A protein surface that mixes greasy side chains with charged ones poses a chemical problem: a binder must cover the nonpolar groups without stranding a charge away from water or a partner. The target here, fungal ribosomal protein L22e, presents such a surface, much of it on loops, and the binder is a 67-residue helical minibinder. All structures and binding outcomes below are computed predictions, with no measurements behind them.

Target sequence: MVAGTGTPKKGQKVTKKYIINATQPTNDRIFDPSAFATFLQQRIKVEGRTGNLGDAITVSNLGDGRIEIVSHQEFSGRYLKYLTKKFLKKQQLRDWLRVVATAKGEYSLKFFNVVGDEGEEDED

Starting binder sequence: NRARIEREYRAFAVANVLRPDYLLALKGHIERLARKYGLSKREARRLYQKYKAMMKRLAREVRRALQ

Backbone model:
Amino acid sequence: MVAGTGTPKKGQKVTKKYIINATQPTNDRIFDPSAFATFLQQRIKVEGRTGNLGDAITVSNLGDGRIEIVSHQEFSGRYLKYLTKKFLKKQQLRDWLRVVATAKGEYSLKFFNVVGDEGEEDED
Amino acid sequence: NRARIEREYRAFAVANVLRPDYLLALKGHIERLARKYGLSKREARRLYQKYKAMMKRLAREVRRALQ
């Protein structure tokens, strides 16, 4: 962005894009990306209320096991990770899947590695 | 209990390999084995990955035979 057109100002909306990559567990059919997208649409708070995303946040199932979240308001990756872990717990998948940050704005749902992953701290 | 677990897997695999969701069914089977035989979470995860690889190979072989 050049010439000040891309410079955020106080009170200006900032667009961020997040990807949840659940390709592996979706291919195994143990993770339902449509159910996850619906869960996010119902649970993300906008102005202190859930269920009212409007134009502020768009949740899209990309059809290949990736879920895209586009936010035009304040929406942290930490909040997305929290909601993702909450969904996994609700679906009884926390013993099987971990949520790993794989790039800026991207999280992957991965199976625990039998050799190297036993030290990952569980969140409740 | 290893021999019993392998025998139960083979019976499960034959019965379920053509289901579209056979890996979800395998996860359920492993959860049942873990309760029955007192398997740790680590061992259950290891068995899932082992049997997933075996069952995917079986699924390919069976589907090829049906063409």
């Amino acid at each position: 962005m050049v010439a000040g057109t891309g410079t955020p100002k106080k009170g200006q909306k900032v667009t961020k894009k997040y990807i949840i990559n659940a390709t592996q567990p979706t291919n195994d059919r143990i993770f339902d990306p449509s159910a996850f997208a619906t869960f996010l649409q119902q649970r993300i708070k906008v102005e202190g209320r859930t269920g009212n995303l409007g134009d502020a946040i768009t949740v899209s199932n990309l059809g290949d096991g990736r879920i895209e979240i586009v936010s035009h308001q304040e929406f942290s990756g930490r909040y997305l990770k929290y909601l993702t872990k909450k969904f996994l717990k609700k679906q009884q998948l926390r013993d099987w899947l971990r949520v790993v940050a794989t790039a800026k704005g991207e999280y992957s749902l991965k199976f625990f590695n039998v050799v190297g992953d036993e030290g990952e701290e569980d969140e409740d | 209990n290893r021999a019993r677990i392998e025998r139960e897997y083979r019976a499960f695999a034959v019965a379920n390999v053509l289901r579209p969701d056979y890996l979800l069914a395998l996860k359920g089977h492993i959860e049942r084995l873990a309760r029955k035989y007192g398997l740790s979470k680590r061992e259950a995860r290891r068995l899932y990955q082992k049997y997933k690889a075996m069952m995917k190979r079986l699924a390919r072989e069976v589907r090829r035979a049906l063409q």

At the start, binder helices 2 and 3 surround the target's loop residue Trp96 and reach its Asp28, Ile30, Asp95 and Phe111, among others. Each trial makes one substitution in the running best, initially this design.

Problem: What does E31K, a charge reversal in binder helix 2, do?

Solution: Predicted binding is far weaker. Binder Glu31 lies against target Trp96 and hydrogen-bonds to it, whereas the lysine variant cannot be placed reliably. A lysine side chain cannot accept a hydrogen bond, which may matter in this starting design.

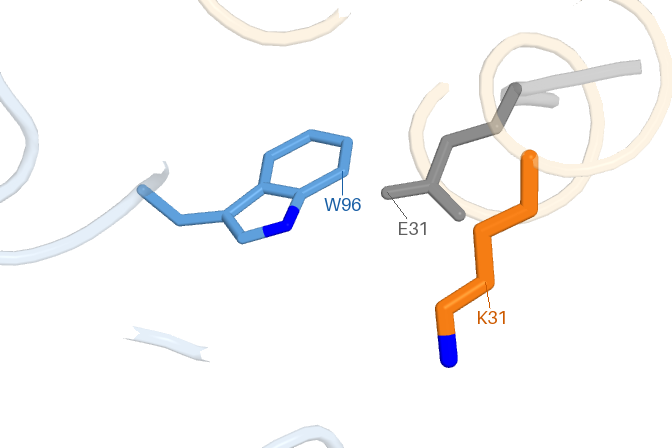
E31K beside target Trp96, with the old side chain gray, the new one orange and the target blue. Here and below, any dashes link polar atoms that lie close in one sampled model; the discussion ignores those that don't recur across predictions.

Problem: How does L24H, also in helix 2, fare?

Solution: It ranks about the same, and leucine stays. Binder Leu24 touches target Ile30; histidine keeps that contact, adds target Arg29 and forms a backbone-to-backbone hydrogen bond with target Asp28. Extra contacts need not raise predicted affinity.

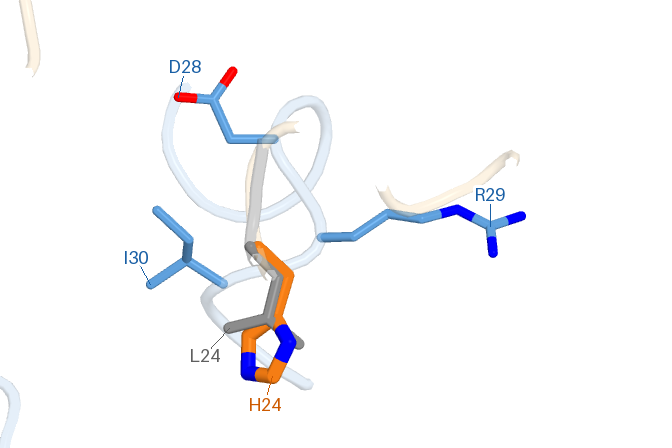
L24H with target Asp28, Arg29 and Ile30.

Problem: What if E31Q turns the binder's acid into an amide?

Solution: The variant ranks far worse. Glutamine has nearly the shape of glutamate, yet no dependable pose emerges. The charged carboxylate may be the better partner for the ring NH of target Trp96 in this setting.

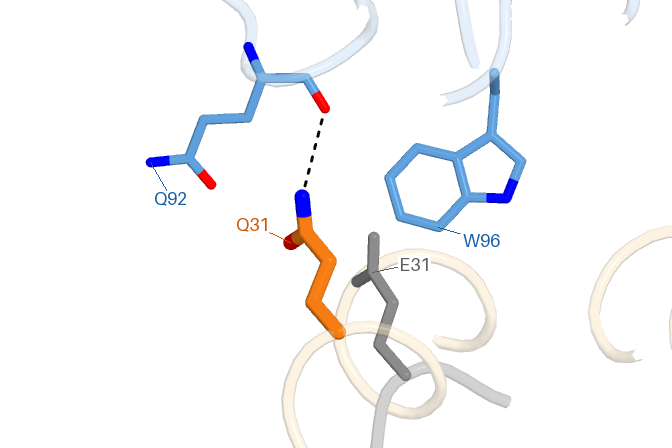
E31Q with target Gln92 and Trp96.

Problem: And E31F, which puts an aromatic ring there?

Solution: Predicted affinity is far lower, so the binder keeps Glu31. A phenyl ring cannot reproduce the hydrogen bond to target Trp96, and the placement is too uncertain to show whether the rings meet.

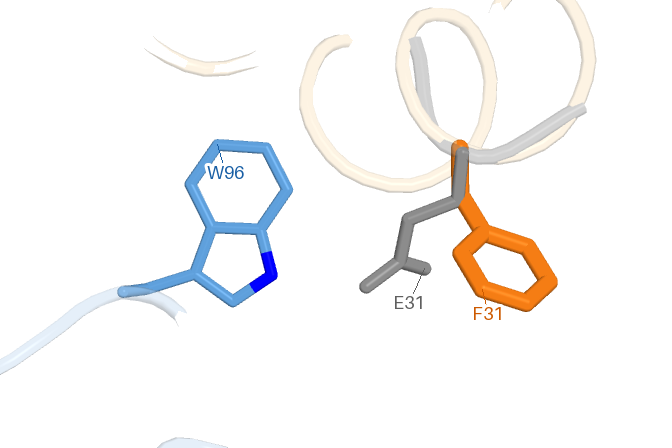
E31F laid onto the earlier design's pose, beside target Trp96.

Problem: What follows from R45F in binder helix 3?

Solution: This is expected to be a weaker binder. Binder Arg45 hydrogen-bonds to the backbone of target Asp95 and rests against target Trp96 and Phe112. Phenylalanine cannot make that bond, but without a trustworthy pose the cause remains open.

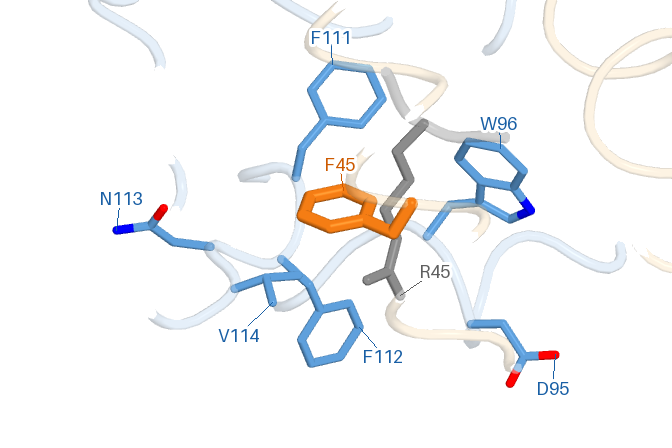
R45F with target Asp95, Trp96 and Phe111 through Val114.

Problem: How does R42Y, a turn earlier in helix 3, compare?

Solution: Predicted affinity is essentially unchanged, and arginine stays. Binder Arg42 forms a salt bridge with target Glu118, while tyrosine touches target Val114 instead. Either the bridge contributes little or the new contact offsets its loss.

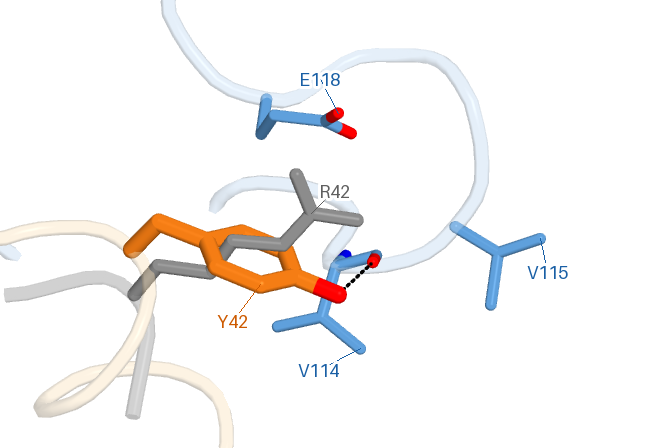
R42Y with target Val114, Val115 and Glu118.

Problem: What happens when A44I enlarges a helix 3 side chain?

Solution: The design ranks worse. Binder Ala44 only grazes target Trp96, and the isoleucine variant has no reliable placement. There may be too little room here for a branched side chain.

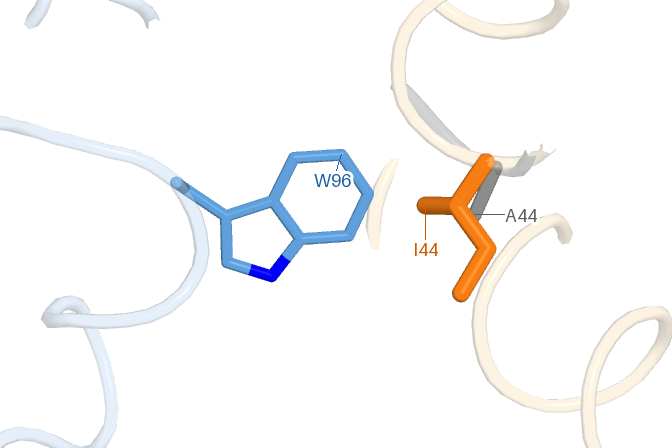
A44I laid onto the earlier design's pose, beside target Trp96.

Problem: What does L23I, an exchange of isomers in helix 2, do?

Solution: Predicted binding is much weaker. Binder Leu23 sits against target Asp28, while the variant's position is uncertain. Isoleucine branches closer to the backbone, so shape probably matters here beyond simple greasiness.

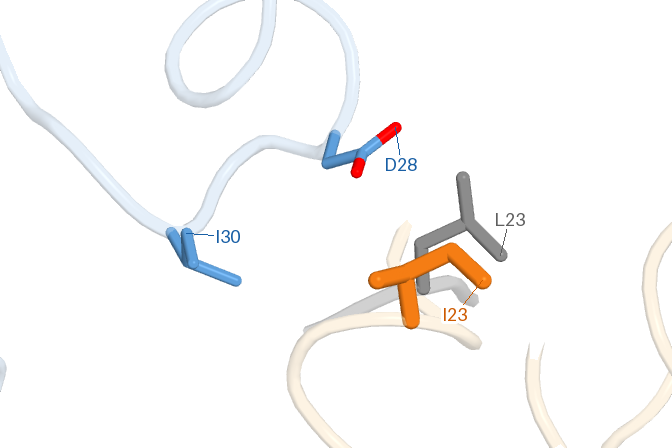
L23I with target Asp28 and Ile30.

Problem: What if Y48F removes a hydroxyl from helix 3?

Solution: Predicted affinity is higher, and this becomes the running best. Binder Phe48 keeps tyrosine's contacts with target Trp96 and Phe111 but gives up its hydrogen bond to target Asp28. That aspartate gains a salt bridge with binder Lys56, and may be better served by a charge than by a hydroxyl. Binder Leu23 also takes over from Leu24 and Lys27 against target Ile30, and binder Lys27 bonds to the backbone of target Gln92.

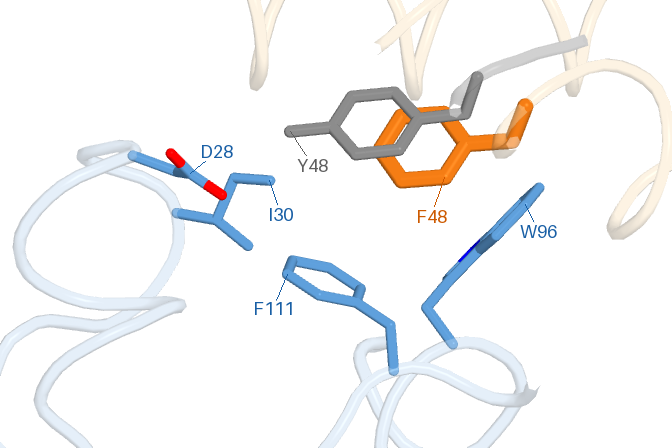
Y48F with target Asp28, Ile30, Trp96 and Phe111.

Problem: With Phe48 in the binder, how does R45V fare?

Solution: It ranks far worse. Short, branched valine cannot copy arginine's hydrogen bond to the target Asp95 backbone, and it is a poorer helix former. No credible pose is available to show whether either is responsible.

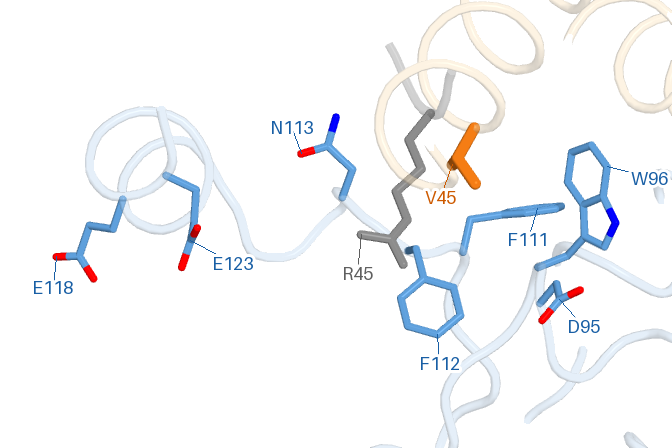
R45V with target residues including Asp95, Trp96, Phe111 and Phe112.

Problem: What comes of F48W, a larger ring in helix 3?

Solution: Predicted binding is weaker, so the binder retains Phe48. Tryptophan still meets target Trp96 and Phe111 and also reaches target Ile30, which loses binder Leu23 and regains binder Leu24. The bulkier ring may disturb its neighbours' fit.

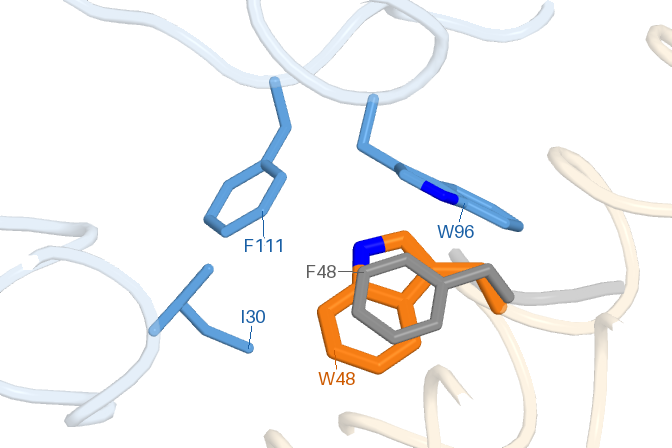
F48W with target Ile30, Trp96 and Phe111.

Problem: What does K27I, which removes a charge from helix 2, do?

Solution: The variant is expected to be a stronger binder and becomes the running best. Binder Lys27 bonds to the backbone of target Gln92 and touches target Leu93 and Trp96. Isoleucine keeps only Trp96 among these and adds target Ile30, which binder Leu24 also contacts again. A nonpolar side chain plausibly suits this greasy patch enough to outweigh the lost hydrogen bond.

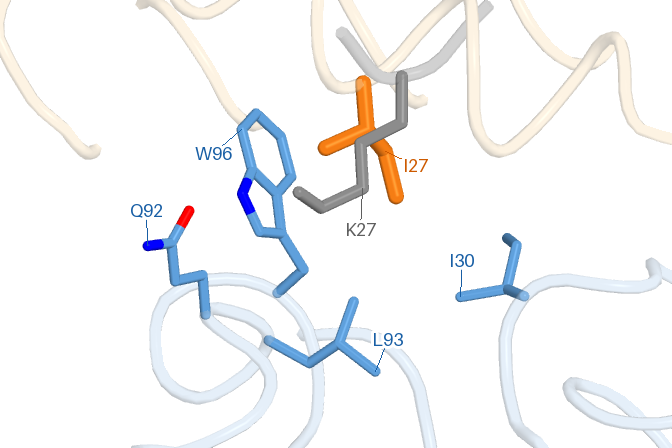
K27I with target Ile30, Gln92, Leu93 and Trp96.

Problem: How does E31K fare in a binder carrying Ile27 and Phe48?

Solution: It ranks about level, and glutamate stays. Binder Lys31 loses the hydrogen bond to target Trp96 but still lies against it, and bonds to the backbone and side chain of target Gln92. The same substitution ranks far worse in the starting design; perhaps removing binder Lys27, a helical turn away, spares it a repelling neighbour.

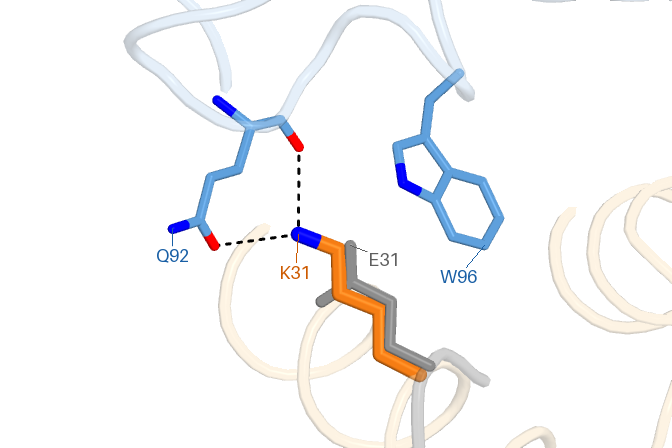
E31K with target Gln92 and Trp96.

Problem: What is the effect of L23W in helix 2?

Solution: Predicted affinity is much lower. Tryptophan keeps leucine's contacts with target Asp28 and Ile30 and adds target Phe111, while binder Gln49 bonds to the backbone of target Phe112. However, binder Lys52 and Lys56 lose their salt bridges to target Asp28, suggesting that the big ring separates the acid from its partners.

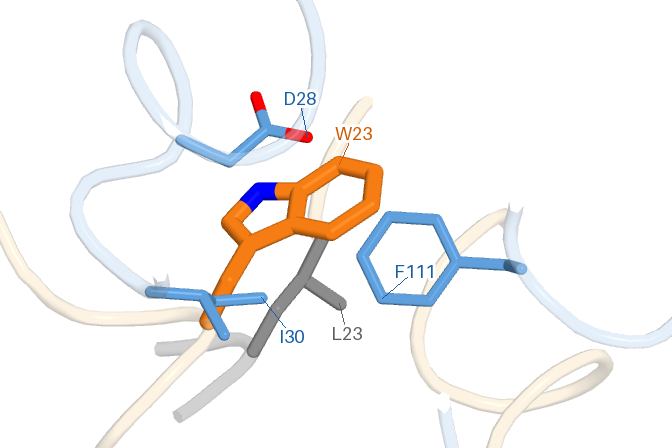
L23W with target Asp28, Ile30 and Phe111.

Problem: What if R45T puts a small polar residue in helix 3?

Solution: Predicted binding is about the same, and arginine is retained. Threonine keeps the contact with target Phe112 and adds target Val114, while target Asp95 loses both its backbone bond to binder Arg45 and its salt bridge to binder Lys41. Those links appear replaceable in this design.

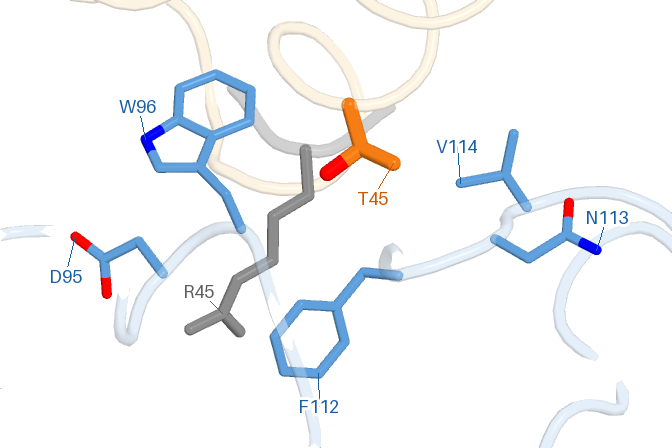
R45T with target Asp95, Trp96 and Phe112 through Val114.

Problem: And R45M, with a flexible nonpolar side chain?

Solution: This one ranks worse. Methionine touches target Trp96 and Phe112 but lacks the bond to target Asp95. Binder Arg42 gains target Val114, and binder Pro20 leaves target Arg29. Since threonine also lacks that bond, the contacts do not clearly explain the difference.

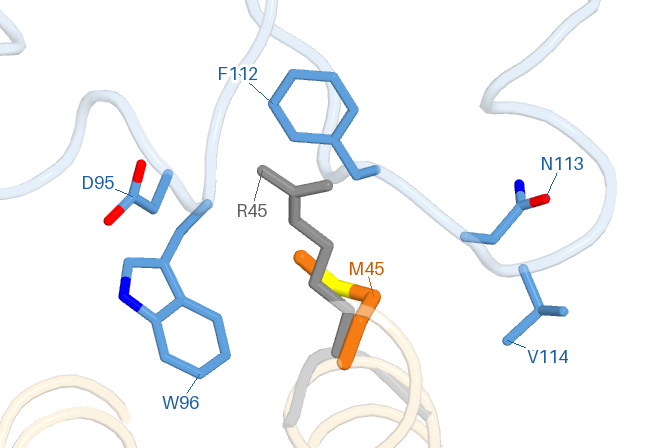
R45M with target Asp95, Trp96 and Phe112 through Val114.

The best design overall carries Y48F and K27I. It ranks far better than the start, and its interface is modelled with confidence.

Final binder sequence: NRARIEREYRAFAVANVLRPDYLLALIGHIERLARKYGLSKREARRLFQKYKAMMKRLAREVRRALQ

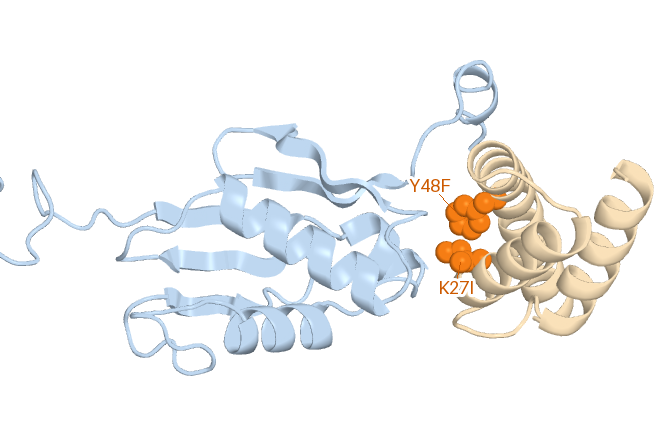
The final complex, with the target pale blue, the binder pale orange and the substituted side chains as orange spheres.

The predictions favor a binder that covers target Trp96, Ile30 and Phe111 with well-fitted nonpolar side chains. On the binder, that means leucine at 23, isoleucine at 27 and phenylalanine at 48, supported by Leu24 and its own Ile30. Around this core, binder Lys52 and Lys56 pair with target Asp28, and binder Glu31 hydrogen-bonds to target Trp96. Lysine at binder position 31 is tolerated only in the later design. Binder position 45 suits arginine, with threonine comparable in that later design, while positions 24 and 42 each tolerate the alternative tried.

The predictions disfavor tryptophan at binder positions 23 and 48, isoleucine at 23 and 44, and phenylalanine, valine or methionine at 45. They also disfavor glutamine or phenylalanine at 31, at least in the starting design. Overall, they favor a close fit and charged partners for target Asp28 over extra bulk.